# A nanobody against a cytochrome c domain

The target was a cytochrome c domain-containing protein from Thermodesulfobacteriota, and the sequence used may be only one domain of it.

Target sequence: MQVPWNEFRTIILLVSISALIAGCSTPQGNPEDGKRWYTMHNCFACHGPNGNDGKAPEINQPQMNFRSFLSIIRDANSPIMPKYPEEKIPKQDVADIYAWLKSK

Starting nanobody: QVQLVESGGGLVQAGGSLRLSCAASGSIFSINTVGWYRQAPGKERELVAAIGVRDGSTYYADSVKGRFTISRDNAKNTVYLQMNSLKPEDTAVYYCAAFNSDIRRLYWGQGTQVTVSS

Backbone model:
């Protein structure tokens, strides 16, 4: 009984794709934790309770990737918005905020 | 260290009102935000309202906007949640939470039960 060549290649490809996906260390954001950190760091005071309903720029449903979003959190190059270094808002908490804002 | 003590919960009929209090003690000058969370049985804890300690800015969840009011009495180091037009779906344990952003520490109270009967 011979195993077809295509089925063997299919199994290897599926395993390889799964390994690549599982090997990516992209932070997974939890939107409920993101709402918590958005609120506890007082982001709503300027950006509003939903990220689009304050006096500061709208940030709900951000069009930028996470790396760019994180860079803005670290330094928005703004005279008004505070800088949030890692020790103030860890990368994971930023990922949670990003996920929550994407869901708005 | 920060200690939070909630009070003011109880049983109330729909349409009624309650005022929750969150009295803070300890190293409270470093707290930047105080919030109220609630947790109904079998549900995840959800943020209901928050107040910025320095600027007095407020946040409300959509489900309570217009019915609940968060406020602070600086002389008493107490945050209040005035709950009006209560509905059975407001039934939950209500928790006060205080955040120190300088050390990334979130402090929780013990919780107070609010039960709204129809």
């Amino acid at each position: 009984m011979q195993v077809p060549w295509n089925e063997f290649r299919t199994i290897i490809l599926l395993v390889s794709i799964s390994a690549l996906i599982a090997g990516c260390s992209t932070p997974q954001g939890n939107p409920e934790d993101g709402k918590r950190w958005y609120t506890m760091h007082n982001c709503f005071a300027c950006h509003g309770p939903n990220g689009n309903d304050g006096k500061a720029p709208e940030i709900n449903q951000p069009q930028m990737n996470f790396r760019s979003f994180l860079s803005i959190i670290r330094d928005a190059n703004s005279p008004i918005m505070p800088k949030y270094p890692e020790e103030k808002i860890p990368k994971q908490d930023v990922a949670d905020i990003y996920a929550w804002l994407k869901s708005k | 260290q920060v200690q939070l003590v909630e009070s003011g919960g109880g049983l109330v009929q729909a349409g009624g009102s309650l005022r929750l209090s969150c009295a803070a003690s300890g190293s409270i000058f470093s707290i930047n935000t105080v919030g109220w969370y609630r947790q109904a049985p079998g549900k995840e804890r959800e943020l209901v309202a928050a107040i910025g300690v320095r600027d007095g800015s407020t946040y409300y969840a959509d489900s309570v906007k217009g019915r609940f009011t968060i406020s602070r009495d600086n002389a008493k180091n107490t945050v209040y949640l005035q709950m009006n037009s209560l509905k059975p779906e407001d039934t939950a344990v209500y928790y006060c939470a205080a955040f120190n952003s300088d050390i990334r520490r979130l402090y929780w109270g013990q919780g107070t039960q609010v039960t709204v009967s129809s």

The site was largely helical. It comprised target residues between E32 and P49, including the run T39, M40, H41 and N42, and a second segment between E87 and D93. Both chains are numbered sequentially, so nanobody positions follow no antibody numbering scheme.

Every structure and outcome described here was computed, and none was confirmed by experiment. Each round applied mutations to the current lead, which at first was the starting nanobody.

## CDR2 and the charged residues of CDR3

Round 1 changed D to E at position 55 and D to G at position 102. The binder's D55 had grazed target N42 and A45, while D102 had formed a salt bridge with target K88. Predicted affinity was lower, and the pair was dropped. No reliable pose emerged, but glycine cannot pair with a lysine's charge, making the lost bridge a plausible cost.

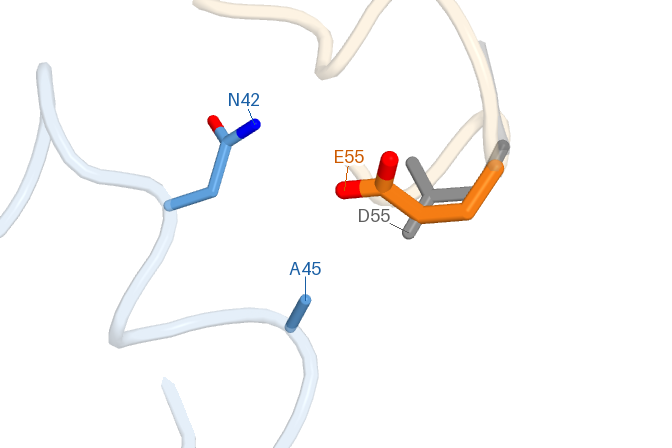
D to E at position 55 near target N42 and A45, with the old side chain gray, the new one orange and target residues blue. These views use one predicted model apiece and draw its polar contacts as dashes; the discussion ignores those that don't recur across predictions.

Round 2 made two CDR2 mutations, S to Y at position 57 and T to I at position 58. The serine had rested against target A45, and the threonine had brushed target F44. This variant also had lower predicted affinity. Its placement was uncertain, so contacts could not explain the result.

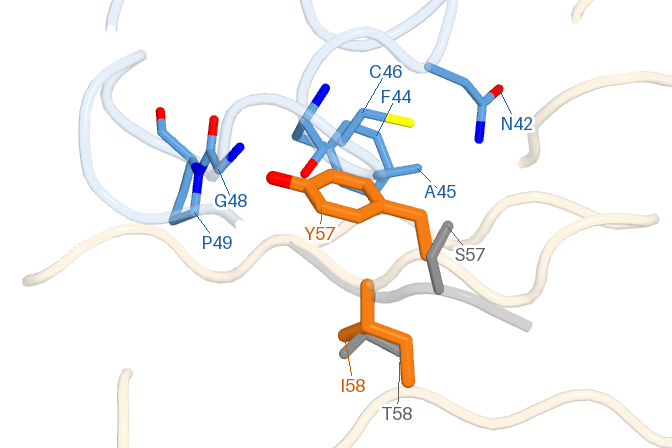
S to Y at position 57 and T to I at position 58, overlaid on the earlier pose near target F44, A45 and P49.

In round 3, T to N at position 58, at the edge of target F44, accompanied R to K at position 104, where arginine had lain against target K88 and P90. Predicted affinity fell, and no dependable pose was found. Lysine keeps the charge but lacks arginine's flat end group, which may have mattered for packing.

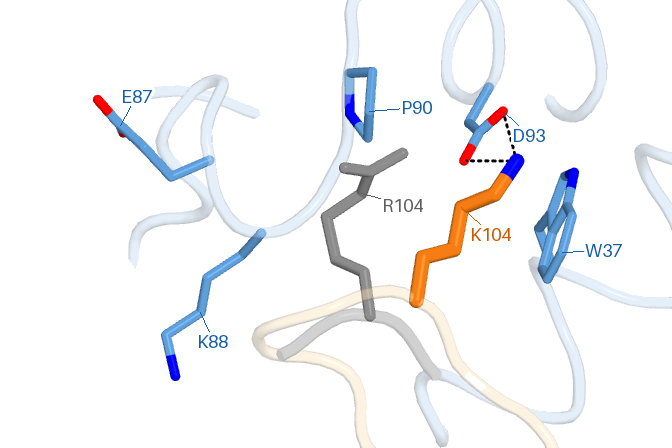
R to K at position 104 beside target W37, K88, P90 and D93.

Round 4 returned to the neighbors of target A45 and F44, with S to L at position 57 and T to F at position 58. Predicted affinity was lower, leaving the starting nanobody as the current lead. Without a trustworthy pose, the loss could not be traced to either side chain.

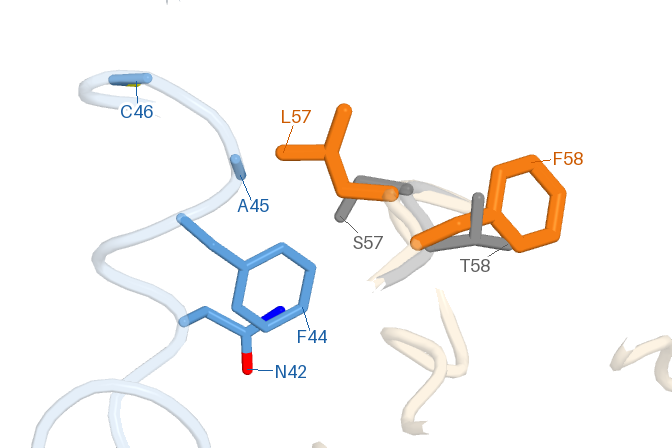
S to L at position 57 and T to F at position 58, overlaid on the earlier pose near target N42, F44 and A45.

## Around target M40 and H41

Round 5 combined N to L at position 32 with R to H at position 104. In CDR1, N32 had hydrogen-bonded to target N42 and the backbone of target M40, while R104 had leaned on target K88 and P90. Predicted affinity was higher, and this variant became the current lead.

The new L32 packed against target H41 and N42, and binder D55 gained a hydrogen bond to that asparagine. The new H104 lay against target W37 and P90 and hydrogen-bonded to target D93 and the K88 backbone. A compact ring with polar nitrogens probably suited this mixed aromatic and polar patch, although either mutation could have supplied the gain.

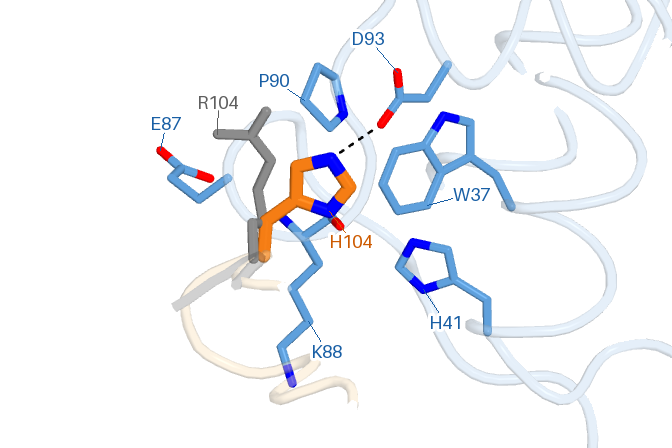
R to H at position 104 among target W37, K88, P90 and D93.

Round 6 introduced G to E at position 35 and F to R at position 99. The glycine had just reached target M40, and the phenylalanine had packed against target W37, M40 and H41. Predicted affinity was much lower, and neither mutation was kept. The pose was unresolved, but placing charges against methionine and tryptophan would likely strip them of water with little compensation.

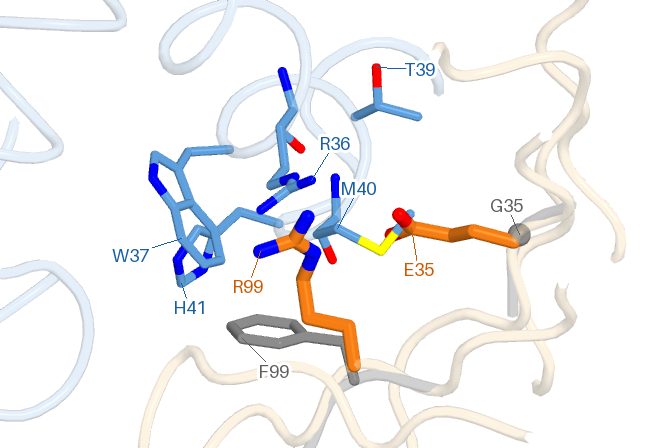
G to E at position 35 and F to R at position 99, overlaid on the earlier pose near target W37, M40 and H41.

Round 7 tried Y to E at position 59 and F to L at position 99. The tyrosine had covered target T39, F44 and P49, and the phenylalanine had met target W37, M40 and H41. The pair gave higher predicted affinity and was carried forward.

Binder E59 formed a salt bridge with target K35 and a hydrogen bond with target T39, while still lying against F44 and P49. Binder L99 kept the contacts with target M40 and H41, as binder L106 took up target W37 and binder A50 met target F44. Against this, binder Y37 lost a hydrogen bond to target R36, and binder E44 came near the like-charged target E32. The new charge pair and repacking may have outweighed those costs, but their shares were not separated.

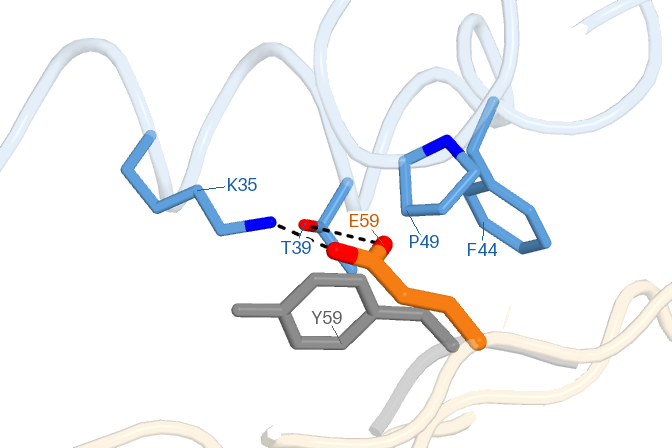
Y to E at position 59 beside target K35, T39, F44 and P49.

Round 8 changed T to A at position 33 and I to L at position 103. The threonine had both packed against target M40 and hydrogen-bonded to its backbone, whereas the isoleucine had only skimmed target E87. Predicted affinity dropped sharply, and the current lead stood. No reliable pose was obtained, though the missing hydroxyl was a likely cause.

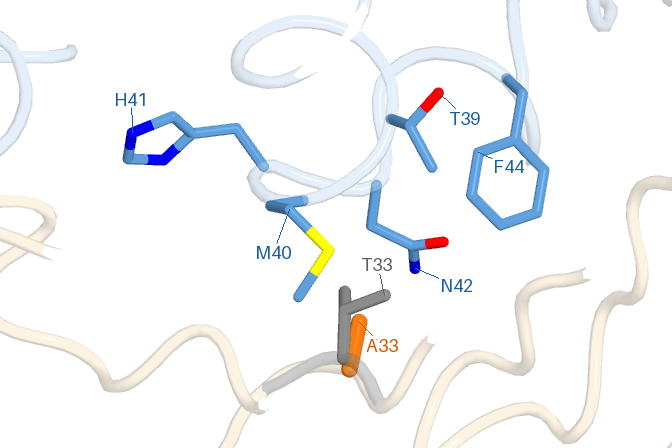
T to A at position 33, overlaid on the earlier pose near target M40, H41 and N42.

Round 9 paired T to V at position 33, the backbone partner of target M40, with S to D at position 57. By now the serine hydrogen-bonded to target N42 as well as touching A45. Predicted affinity was again much lower, with no convincing placement. Valine mimics threonine's shape without its hydroxyl, so this too suggested a role for the hydrogen bond, although the added charge at position 57 may have contributed.

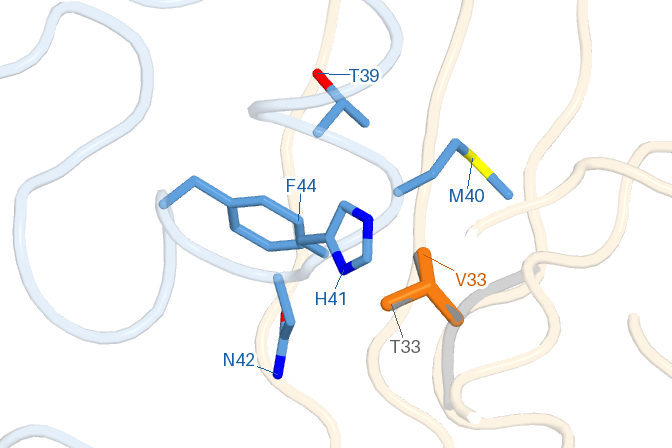
T to V at position 33, overlaid on the earlier pose near target T39, M40 and N42.

In round 10, the mutations were A to Y at position 98 and L to S at position 99. The alanine had made slight contact with target M40, and the leucine had sat against target M40 and H41. Much lower predicted affinity ruled out the pair. The pose was uncertain, but serine probably offered too little nonpolar surface, and tyrosine may have crowded the base of CDR3.

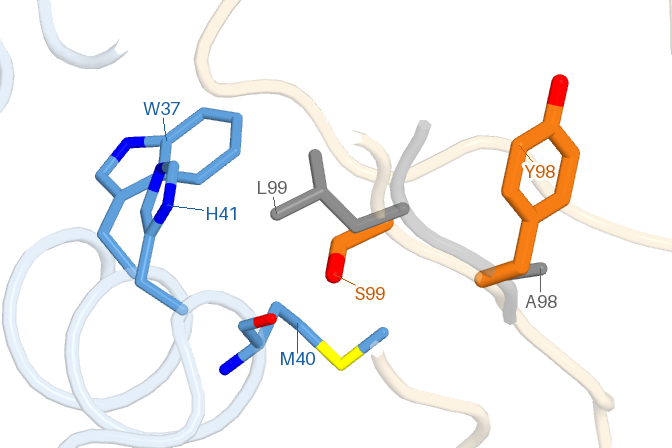
A to Y at position 98 and L to S at position 99, overlaid on the earlier pose near target W37, M40 and H41.

## The surface at target F44 and A45

Round 11 made S to I at position 57 and S to P at position 101. Binder S57 had hydrogen-bonded to target N42 and rested on A45, while binder S101 had grazed target K88. Predicted affinity rose, and both mutations entered the current lead.

The isoleucine gave up the hydrogen bond but packed against target F44 and A45. The proline only brushed target H41, E87 and K88, and binder H104 lost its packing against K88. Covering the nonpolar patch was a likely benefit, though proline might also have helped by stiffening CDR3. Leucine and tyrosine at position 57 had brought no gain earlier, but in a different background and alongside changes at position 58.

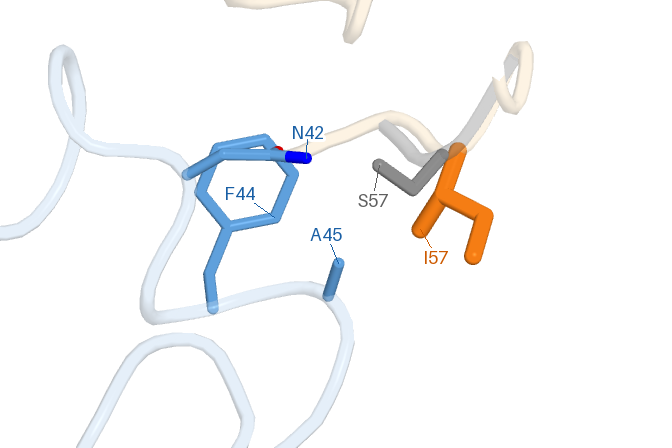
S to I at position 57 beside target N42, F44 and A45.

Round 12 applied I to S at position 57 and L to F at position 99. The isoleucine had covered target F44 and A45, and the leucine target M40 and H41. Predicted affinity was far lower, so these reversions were discarded. Serine regained its bond to target N42 and phenylalanine reached target W37, but binder L106 lost that tryptophan, and binder Y37 and W108 lost their packing against target R36. The larger ring may have gained its own contact at its neighbors' expense.

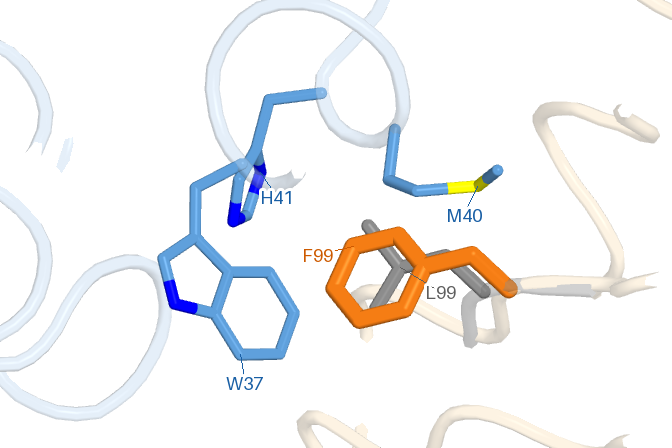
L to F at position 99 beside target W37, M40 and H41.

Round 13 changed T to W at position 58 and E to I at position 59. The threonine had lightly touched target F44, while the glutamate had bridged to target K35, bonded to T39 and lain against F44 and P49. The result was much lower predicted affinity and no dependable pose. Isoleucine can make neither polar interaction, a probable cost, and tryptophan's bulk may have added to it.

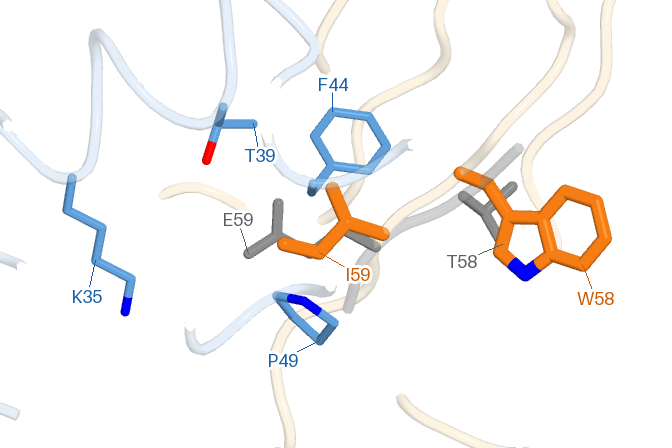
T to W at position 58 and E to I at position 59 near target K35, T39, F44 and P49.

Round 14 brought A to S at position 50 and A to G at position 97. The first alanine had packed against target F44, and the second had just reached target M40. Predicted affinity fell steeply, and the variant could not be placed reliably. A hydroxyl may have suited the aromatic surface poorly, or glycine may have loosened the base of CDR3.

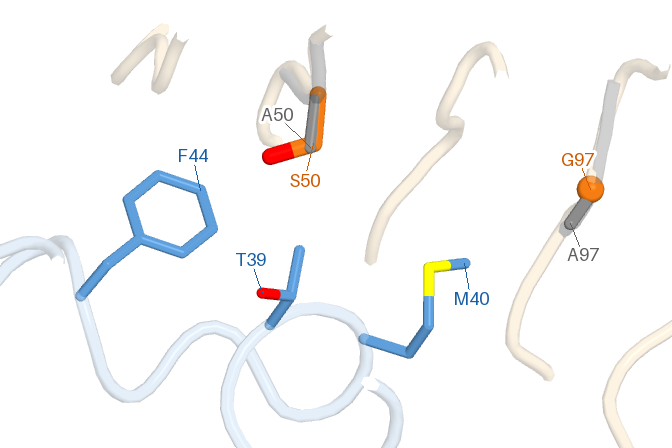
A to S at position 50 and A to G at position 97, overlaid on the earlier pose near target T39, M40 and F44.

Round 15 combined L to I at position 32, which had contacted target H41 and N42, with A to T at position 50, which had contacted target F44. Predicted affinity was much lower, and the current lead was retained. Both new side chains branch close to the backbone and may have fitted badly, though no clear pose was available to show this.

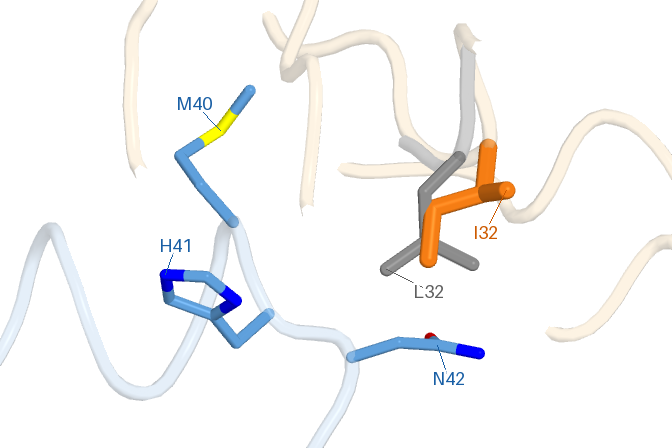
L to I at position 32, overlaid on the earlier pose near target M40, H41 and N42.

## From target R36 across to F44

Round 16 tested A to L at position 97, on the fringe of target M40, and L to I at position 99, which had lain against target M40 and H41. The variant had far lower predicted affinity and no settled pose. Extra bulk or altered branching may have disturbed the fit around the methionine.

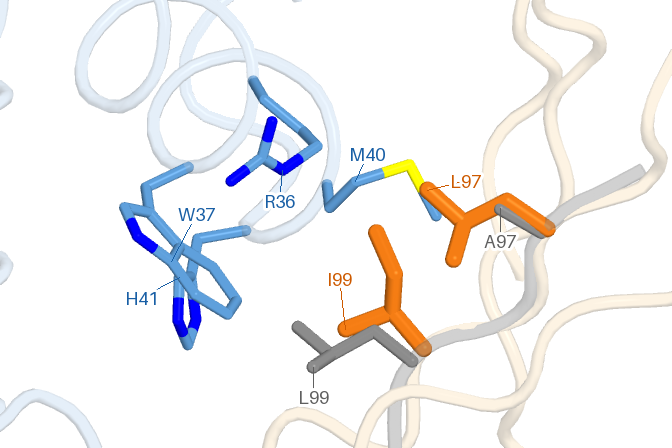
A to L at position 97 and L to I at position 99, overlaid on the earlier pose near target W37, M40 and H41.

Round 17 made I to F at position 57 and L to F at position 99, replacing side chains that had met target F44 and A45, and target M40 and H41, respectively. Predicted affinity was lower than for the current lead. Binder F57 packed only against target A45. Binder F99 reached target W37, with the same losses at binder Y37, L106 and W108 as in round 12. That variant differed only at position 57 and fell further, suggesting that phenylalanine served better there than serine.

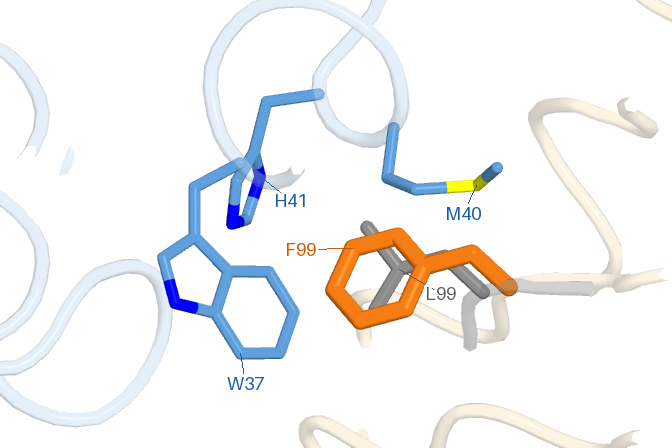
L to F at position 99, shown with target W37, M40 and H41.

In round 18, A to T at position 97 accompanied L to F at position 106. The alanine had skimmed target M40, and the leucine had packed against target W37 and M40. Predicted affinity came out much lower. The threonine still made little contact, while the phenylalanine added target R36 to the leucine's partners. However, binder Y37 lost its packing against target R36 and M40, and binder H104 lost target W37. Again, a larger ring appeared to displace its neighbors.

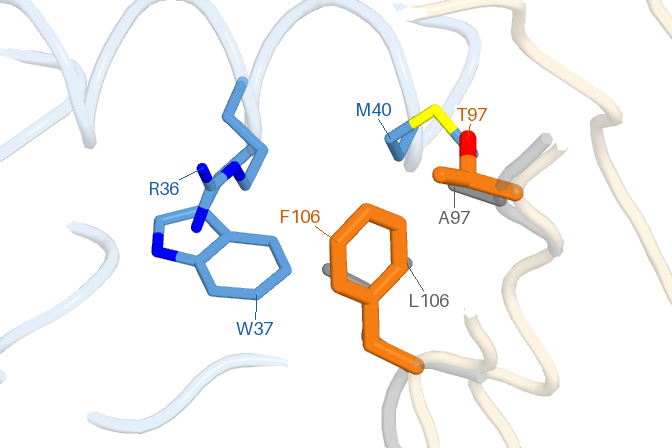
A to T at position 97 and L to F at position 106 near target R36, W37 and M40.

Round 19 changed G to H at position 52 and T to S at position 58. Both old residues had brushed target F44, and the glycine also target N42. Predicted affinity was far lower, and the pair was set aside. The serine remained peripheral and the histidine pressed against target N42. Binder H104 regained packing against target K88, but binder D55 lost its hydrogen bond to target N42, perhaps because histidine occupied space that the bond required.

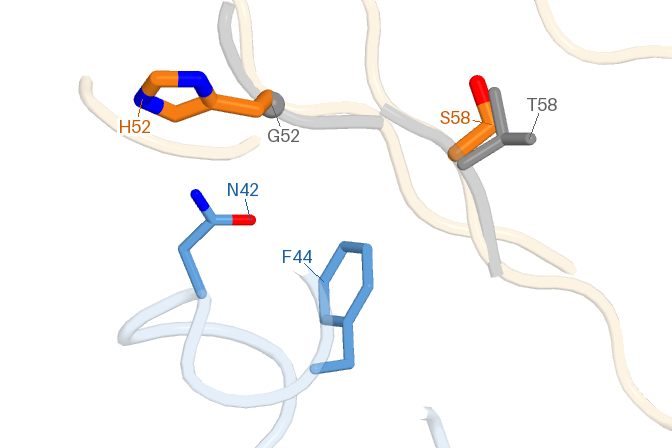
G to H at position 52 and T to S at position 58 near target N42 and F44.

## The whole interface

The best design was the one from round 11, carrying L32, I57, E59, L99, P101 and H104. Its predicted affinity was much higher than that of the starting nanobody, and its interface was modelled with moderate confidence.

Final sequence: QVQLVESGGGLVQAGGSLRLSCAASGSIFSILTVGWYRQAPGKERELVAAIGVRDGITEYADSVKGRFTISRDNAKNTVYLQMNSLKPEDTAVYYCAALNPDIHRLYWGQGTQVTVSS

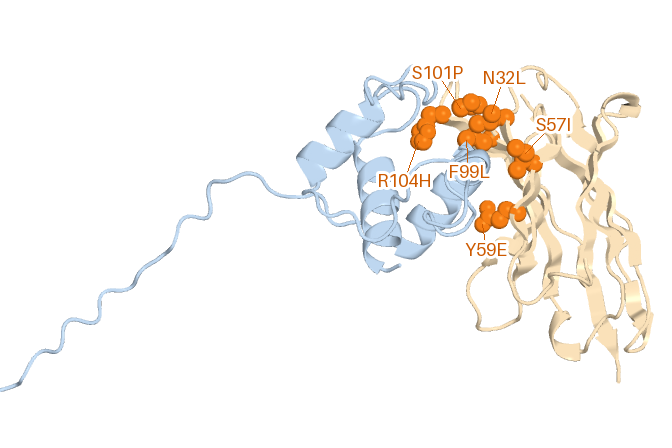
The final complex, with the target pale blue, the binder pale orange and side chains that differ from the start as orange spheres.

The predictions favored a nonpolar center built from moderately sized side chains. Leucines at binder positions 32, 99 and 106 together covered target W37, M40, H41 and N42, while binder T33 supplied a hydrogen bond to the M40 backbone. A small alanine at position 50 and an isoleucine at position 57 met target F44. In the framework, Y37 and W108 lay against target R36, and binder L47 against target T39.

Around that center, the predictions favored matched polar partners: acids at binder positions 59 and 102 for target K35 and K88, binder D55 for target N42, and histidine at position 104 for target D93 and the K88 backbone.

They disfavored variants that removed the hydroxyl at position 33, put charged or small polar residues at position 99, placed phenylalanine at 99 or 106, or enlarged the small residues at 35, 50, 52, 97 and 98. No variant that replaced binder T58 improved, nor did those exchanging leucine for isoleucine at 32 or 99. Because mutations always came in pairs, these preferences for individual positions remained inferences.